# A nanobody at the tryptophan of a MerR-type protein

A tryptophan, the only one in the target sequence, sits on a helix among nonpolar side chains bordered by acidic and amide groups. The target is an HTH merR-type domain-containing protein from Alphaproteobacteria, and the binder is a 125-residue nanobody. All structures and effects on binding are computed predictions rather than measurements.

Target sequence: MARSRIIYTLKEVAEMIGENLELIEEVTANSDNISEGELLYVRDGSEYGTKGLTENGVDELQNLLADIRTWDGGIRQFLVDEQCDPDVVERVMADEMKRGL

Starting nanobody: QVQLVETGGGLVQPGGSLRLSCTASGFTISGKYMNWVRQAPGKGLEWLSGILGIGGTAYYADSVKGRFTISRDNAKNTLYLQMNSLQPDDTAVYFCAKGYYFRKGPGNLQNLNIWGQGTQVTVSS

The two are predicted to dock like this:
Amino acid sequence: MARSRIIYTLKEVAEMIGENLELIEEVTANSDNISEGELLYVRDGSEYGTKGLTENGVDELQNLLADIRTWDGGIRQFLVDEQCDPDVVERVMADEMKRGL
Amino acid sequence: QVQLVETGGGLVQPGGSLRLSCTASGFTISGKYMNWVRQAPGKGLEWLSGILGIGGTAYYADSVKGRFTISRDNAKNTLYLQMNSLQPDDTAVYFCAKGYYFRKGPGNLQNLNIWGQGTQVTVSS
């Protein structure tokens, strides 16, 4: 029997776990990378809706970020490979430097 | 406890066929990017094929395109690799793996985060 689950917006998740919001948005752009039912799209009257994560989805996101940080070139190279806007790359990397890189 | 277990390997003659199976436990493969990789004796890992969770789009390395077919059965939580026209240089340990799918695309081994134990395929007269 399913129970109601707490869903956090990506903005709330960014604050909760101390991650850059634009990084979280890029990493979750493909829903296949988070388990089905743990990344949800809410039709809330806004033009594109709002994405949210369950507690388990947040855990999976943190694991995925940890994995990316072990890849060749880390977060920067990941964003470059994903063809992110150079301004986005630099904003994310500025936040990465503040995390005590 | 997440796990991938490969079965169906064995000895086959040149020109023969085999079907490998990979059963997942501890997670569902539905909606996941699933892959086959092999390691020939004395060689590195070679990505062979991947299949997207949504839509089922399949990708193949040039070395196996036209001979191998990846598929899945979500109800059985099982990934398959149908291998036809096998040749001696297809001899390898074959692994299934769950990965992340990003714009860099298929074939990137670093994106594979859950691996099976492997099954031996030997193609010999």

Numbering is sequential along each chain, with no antibody scheme applied. At the start, the binder's CDR3 loop lays Tyr100, Phe102, Gln110 and Asn111 against target Trp71, while its Arg103 and Lys104 meet target Glu82 and Asp81. Each step edits the parent sequence, meaning the best binder so far.

## Step 1: lysine in place of Arg103, tyrosine in place of Asn113

If Lys103 and Tyr113 are introduced, the predicted verdict is improved binding. Lysine, like arginine, rests against target Glu82 and hydrogen-bonds to it through the backbone. Asn113 only grazes target Asp67, and tyrosine finds no steady partner. These contacts do not explain the gain. Both edits enter the parent sequence.

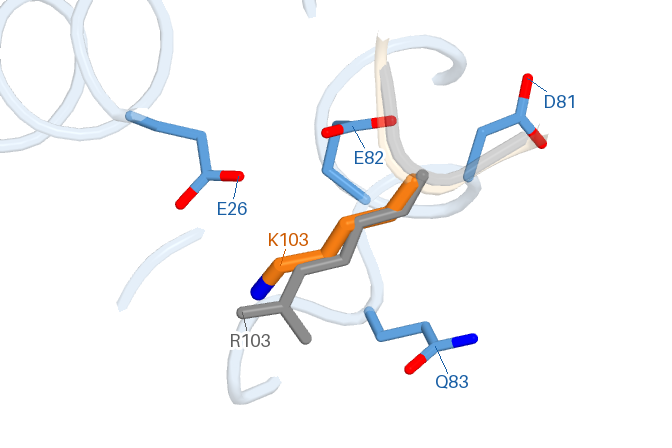
Lysine (orange) in place of Arg103 (gray), with target Glu26, Asp81, Glu82 and Gln83 (blue). The close-ups each come from a single predicted structure, whose polar contacts are dashed; the discussion ignores those that don't recur across predictions.

## Step 2: methionine in place of Phe102, arginine in place of Lys104

Following these edits, the binder is expected to hold far less tightly. Phe102 nestles among target Val27, Leu64, Trp71, Phe78 and Glu82, while Lys104 forms a salt bridge with target Asp81. The variant has no reliable pose and is dropped. Arginine keeps the charge, so the lost ring is the likelier cause, though neither edit is isolated.

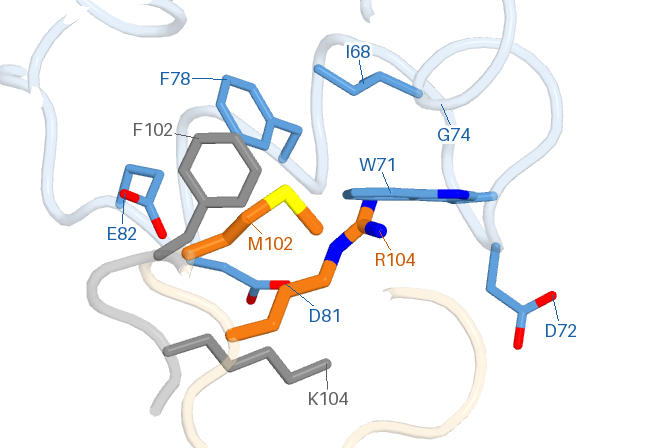
Met102 and Arg104 overlaid on the parent pose, near target Trp71, Phe78, Asp81 and Glu82.

## Step 3: tyrosine in place of Gly31, threonine in place of Tyr100

If we introduce Tyr31 and Thr100, we see much looser modelled binding. Gly31, in CDR1, merely brushes target Asp32. Tyr100 lies against target Asn33, Leu64 and Trp71 and hydrogen-bonds to Asp67. Threonine is probably too short to do likewise, but the new contacts are uncertain and bulk at 31 may also matter. The parent sequence stands.

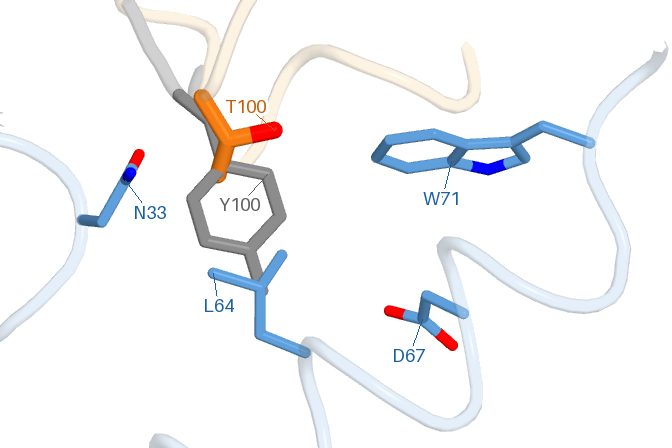
Threonine in place of Tyr100, with target Asn33, Leu64, Asp67 and Trp71.

## Step 4: lysine in place of Ile54, arginine in place of Lys103, serine in place of Gln110

Introducing these edits greatly decreases predicted affinity. Ile54, in CDR2, touches target Asp32. Gln110 leans on target Trp71, hydrogen-bonds to it through the binder's backbone, and also bonds to the backbone of target Asp72. The variant cannot be placed with confidence and is discarded. Because the starting design accommodates Arg103, suspicion falls mainly on the other two edits.

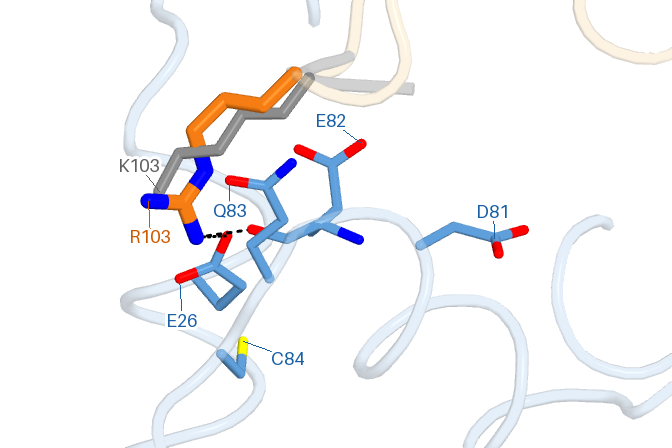
Arginine in place of Lys103, with target Glu26, Asp81 and Glu82.

## Step 5: tyrosine in place of Phe102

What the Tyr102 variant does to predicted binding is reduce it severely. Its only addition is a hydroxyl, on a ring surrounded by target Val27, Leu64, Trp71 and Phe78. No dependable pose emerges, but this largely nonpolar pocket plausibly lacks room or a partner for that group. Phenylalanine stays.

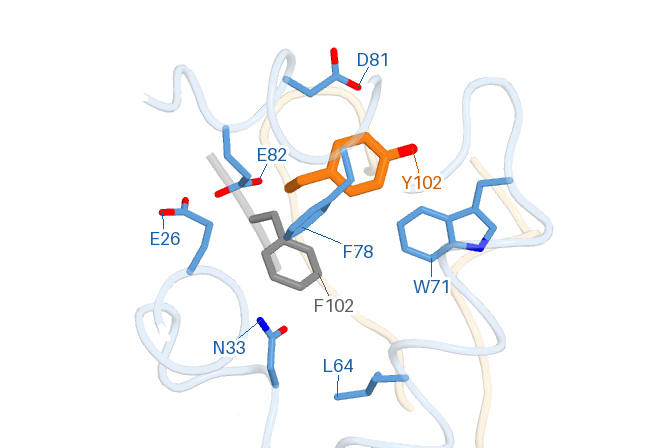
Tyrosine in place of Phe102, with target Leu64, Trp71 and Phe78.

## Step 6: arginine in place of Tyr100

With Arg100, computed affinity is sharply down. Arginine could in principle pair with target Asp67, the tyrosine's hydrogen-bond partner, yet no convincing complex results. A flexible, charged chain may substitute poorly for a ring against target Leu64 and Trp71. Tyrosine stays.

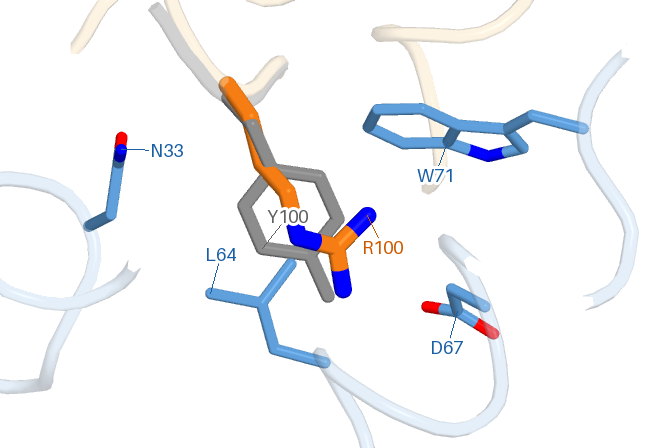
Arg100 overlaid on the parent pose, near target Leu64, Asp67 and Trp71.

## Step 7: tyrosine in place of Lys103

If Tyr103 is introduced, the predicted verdict is severe impairment. Lys103 hydrogen-bonds to target Glu82 through its backbone, which tyrosine could also do, but it packs against that residue too. A slender, positive side chain may suit this acidic edge better than a neutral ring. The variant's contacts are unresolved, and it is set aside.

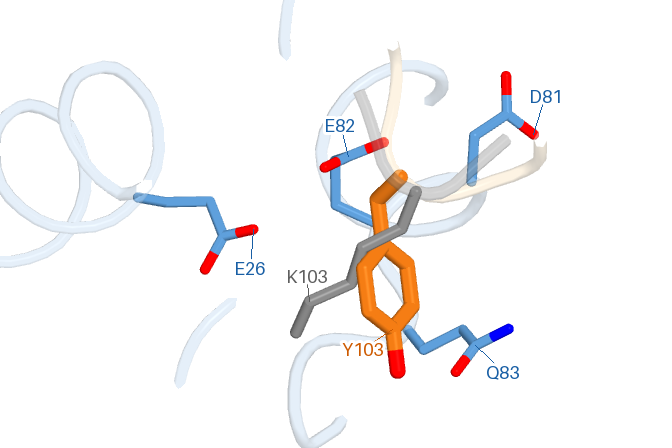
Tyr103 overlaid on the parent pose, near target Glu26, Asp81 and Glu82.

## Step 8: histidine in place of Lys32, arginine in place of Tyr100, methionine in place of Gln110

Following these edits, the binder is predicted to bind much less tightly. Lys32 only skims target Asp32 and Glu36, whereas Tyr100 and Gln110 both contact target Trp71. Arg100 is already damaging alone, so without a trustworthy pose little can be inferred about its companions. None is kept.

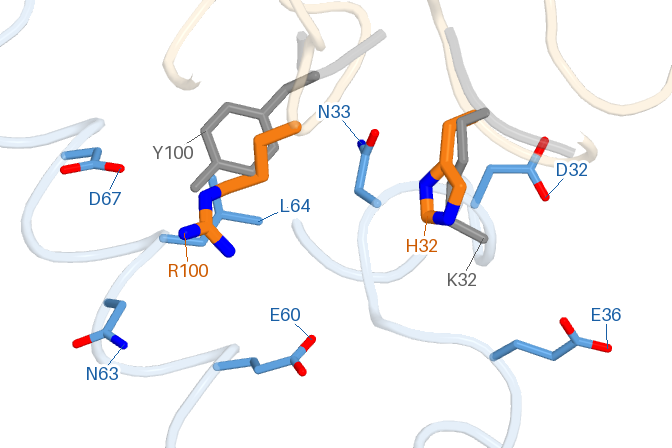
Arg100 and His32 overlaid on the parent pose, near target Asp32, Glu36 and Asp67.

## Step 9: leucine in place of Tyr100, asparagine in place of Lys103, phenylalanine in place of Gln110

If we make these edits, we see far looser predicted binding. Leucine has no hydroxyl for target Asp67, asparagine no charge to complement target Glu82, and phenylalanine no amide for the backbone of target Asp72. Any of these losses could contribute, and the new geometry is uncertain. The parent sequence is unchanged.

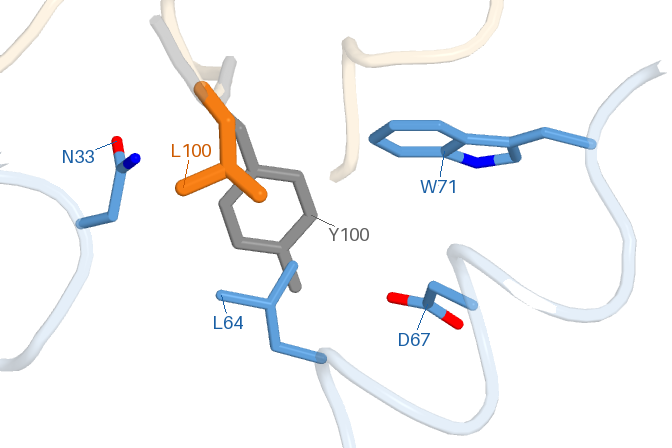
Leu100 overlaid on the parent pose, near target Leu64, Asp67 and Trp71.

## Step 10: phenylalanine in place of Tyr100

Introducing Phe100 steeply decreases computed affinity. The ring remains, but the hydroxyl that bonds to target Asp67 is gone, and the binder has no well-defined placement. That hydrogen bond therefore appears central, and tyrosine is retained. Compare step 5: a hydroxyl that seems needed at 100 is unwelcome just two residues along.

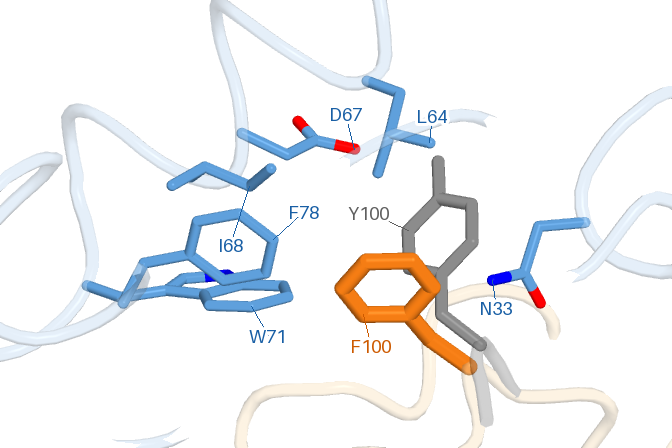
Phe100 overlaid on the parent pose, near target Leu64, Asp67 and Trp71.

## Step 11: serine in place of Ile54, arginine in place of Lys103, alanine in place of Asn111

What this variant does to modelled binding is improve it. Where Ile54 simply touches target Asp32, serine hydrogen-bonds to it, a more natural match for a carboxylate. Arg103 keeps lysine's contacts with target Glu82 and adds a hydrogen bond to its backbone. Ala111 rests on target Trp71, as asparagine does. The new bonds may explain the gain, but no single edit can be credited. All three join the parent sequence.

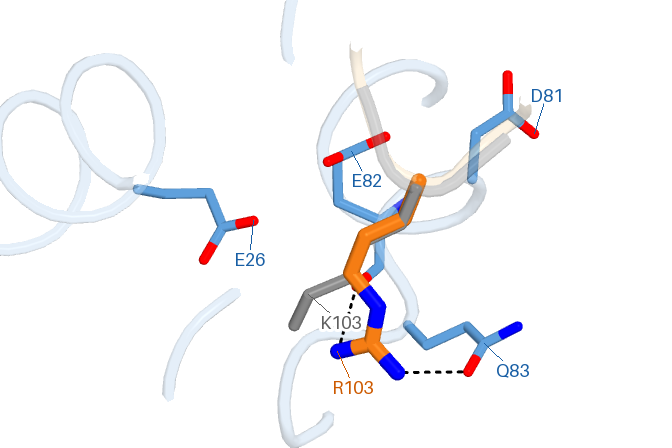
Arginine in place of Lys103, with target Asp81, Glu82 and Gln83.

## Step 12: glutamine in place of Lys32, asparagine in place of Gly56, proline in place of Gln110

With these edits, predicted affinity is far down. Lys32 now hydrogen-bonds to the backbone of target Ile34, while Gly56 has no lasting contact. Proline removes Gln110's amide and constrains the loop where it meets target Trp71 and Asp72. That makes it a reasonable suspect, though no reliable structure confirms this. The edits are dropped.

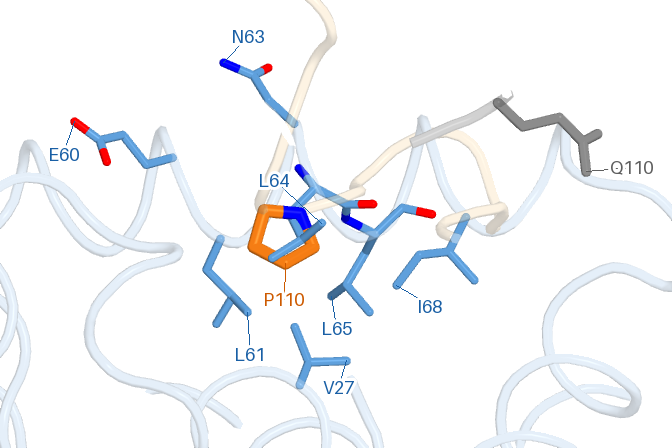
Pro110 overlaid on the parent pose, with target Leu61, Leu64 and Ile68.

## Step 13: alanine in place of Gly53, tryptophan in place of Phe102

If Ala53 and Trp102 are introduced, the computed verdict is a large impairment. Gly53 has no steady target partner, whereas Phe102 occupies the pocket beside target Trp71 and Phe78. Tryptophan may be too large for it, or alanine may distort CDR2. The prediction is too uncertain to distinguish these, and neither edit is kept.

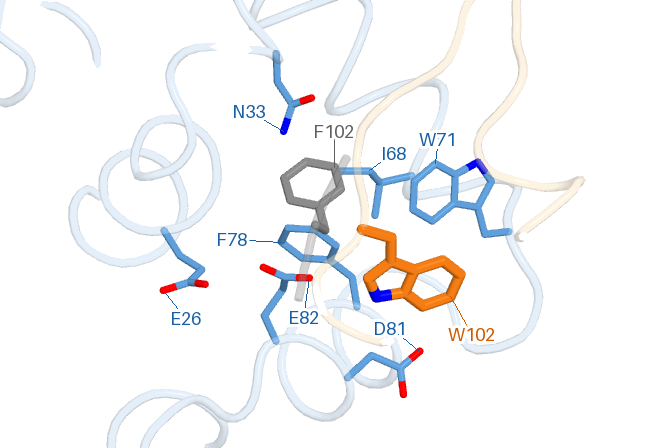
Tryptophan in place of Phe102, with target Trp71, Phe78 and Glu82.

## Step 14: asparagine in place of Tyr113

Following the return to Asn113, the binder is expected to bind more tightly. Both side chains only graze target Asp67, so the contacts offer no explanation. The result does caution against crediting tyrosine for the gain in step 1. Asn113 is carried forward.

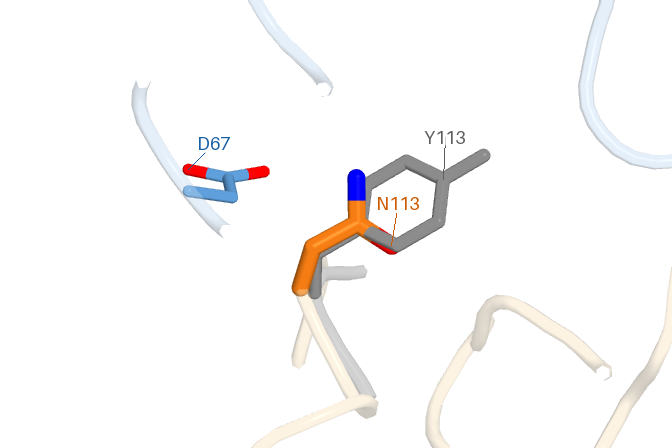
Asparagine in place of Tyr113, with target Asp67.

## Step 15: isoleucine in place of Tyr100, histidine in place of Phe102, serine in place of Gln110

If we introduce these edits, we see much weaker computed binding. Isoleucine cannot reproduce tyrosine's bond to target Asp67, histidine brings polarity to the pocket, and serine may fall short of target Asp72. With no credible pose, their contributions cannot be separated. The parent sequence stands.

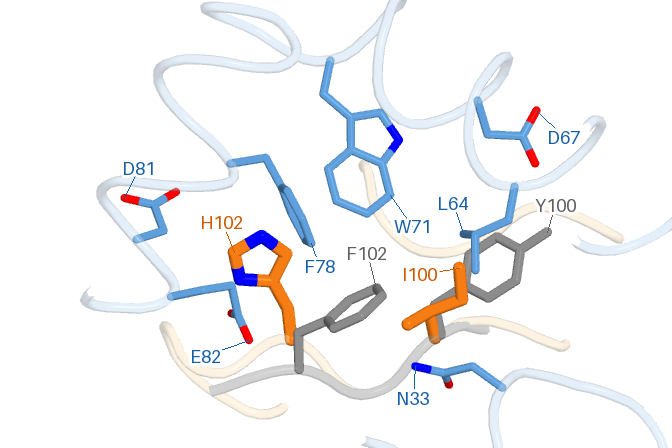
His102 and Ile100 overlaid on the parent pose, near target Asp67, Trp71 and Phe78.

## Step 16: asparagine in place of Phe102

Introducing Asn102 greatly lowers predicted affinity. The parent's ring touches target Val27, Asn33, Leu64, Trp71, Phe78 and Glu82. A small amide would probably underfill this space and be costly to strip of water, although its position is undetermined. The edit is discarded.

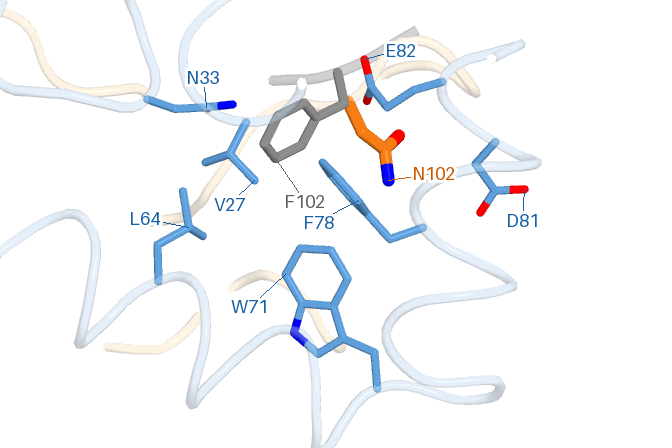
Asparagine in place of Phe102, with target Val27, Leu64, Trp71 and Phe78.

## Step 17: histidine in place of Phe102

What His102 alone does to expected binding is reduce it drastically. Histidine retains a flat aromatic ring, but one smaller and more polar than the ring that meets target Val27 and Phe78. No secure pose results, suggesting that aromaticity alone is insufficient. Phenylalanine remains.

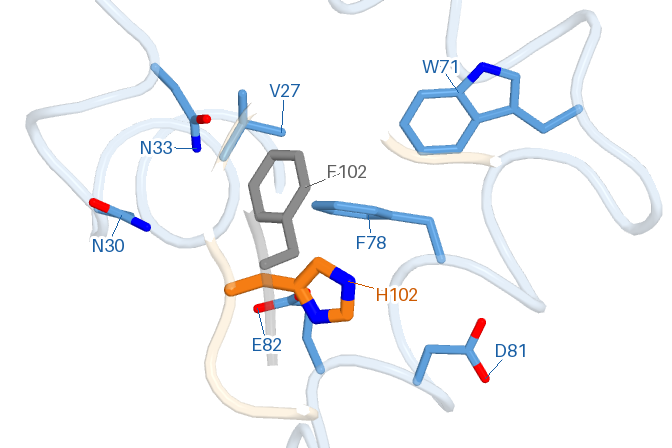
Histidine in place of Phe102, with target Val27, Trp71 and Phe78.

## Step 18: lysine in place of Ser54, arginine in place of Phe102

With Lys54 and Arg102, modelled affinity is steeply down. The hydroxyl that bonds to target Asp32 is lost, and a charged chain replaces the ring in the pocket. The new contacts are unknown, but the other results at 102 suggest that arginine could suffice to explain the loss. Neither edit is adopted.

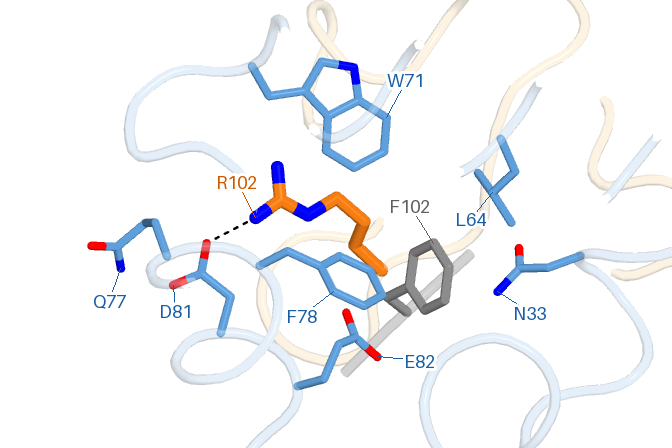
Arginine in place of Phe102, with target Trp71, Phe78 and Glu82.

## The resulting design

The best design overall is the parent sequence from step 14, with far better predicted binding than the start. Positions 103 and 113 have returned to their original residues, leaving serine in place of Ile54 and alanine in place of Asn111.

Final nanobody: QVQLVETGGGLVQPGGSLRLSCTASGFTISGKYMNWVRQAPGKGLEWLSGILGSGGTAYYADSVKGRFTISRDNAKNTLYLQMNSLQPDDTAVYFCAKGYYFRKGPGNLQALNIWGQGTQVTVSS

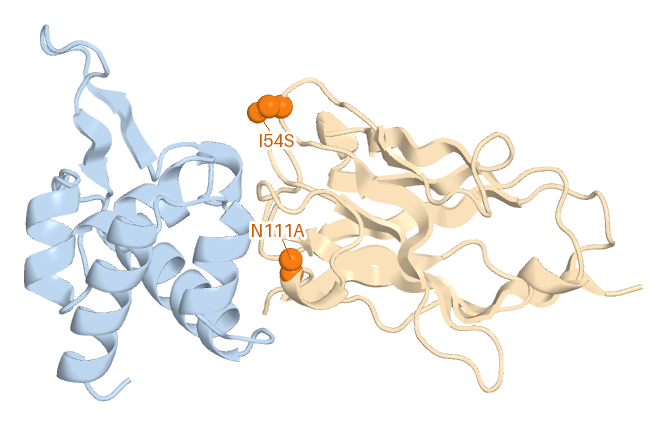
The final complex, with the target pale blue, the binder pale orange and the side chains that differ from the start as orange spheres.

## What this target wants from a binder

The predictions favor two aromatic residues in CDR3 with distinct jobs. Position 102 calls for phenylalanine, whose nonpolar ring fits among target Val27, Leu64, Trp71 and Phe78. Position 100 calls for tyrosine, combining a ring against target Asn33 and Leu64 with a hydroxyl for Asp67.

Around this core, the favored binder hydrogen-bonds through the Tyr101 backbone to target Asn30 and Asn33. It meets target Glu82 and Asp81 with arginine or lysine at 103 and lysine at 104, and keeps Gln110 against target Trp71 and Asp72. Small residues are favored as a pair at 54 and 111: serine bonding to target Asp32, and alanine touching target Trp71. The evidence at 54, 104, 110 and 111 comes only from combined edits and is less firm.

The predictions argue most clearly against tyrosine at 103, a more polar residue at 102 and loss of the hydroxyl at 100. Even exchanging phenylalanine and tyrosine, usually a conservative edit, carries a large predicted cost at either core position.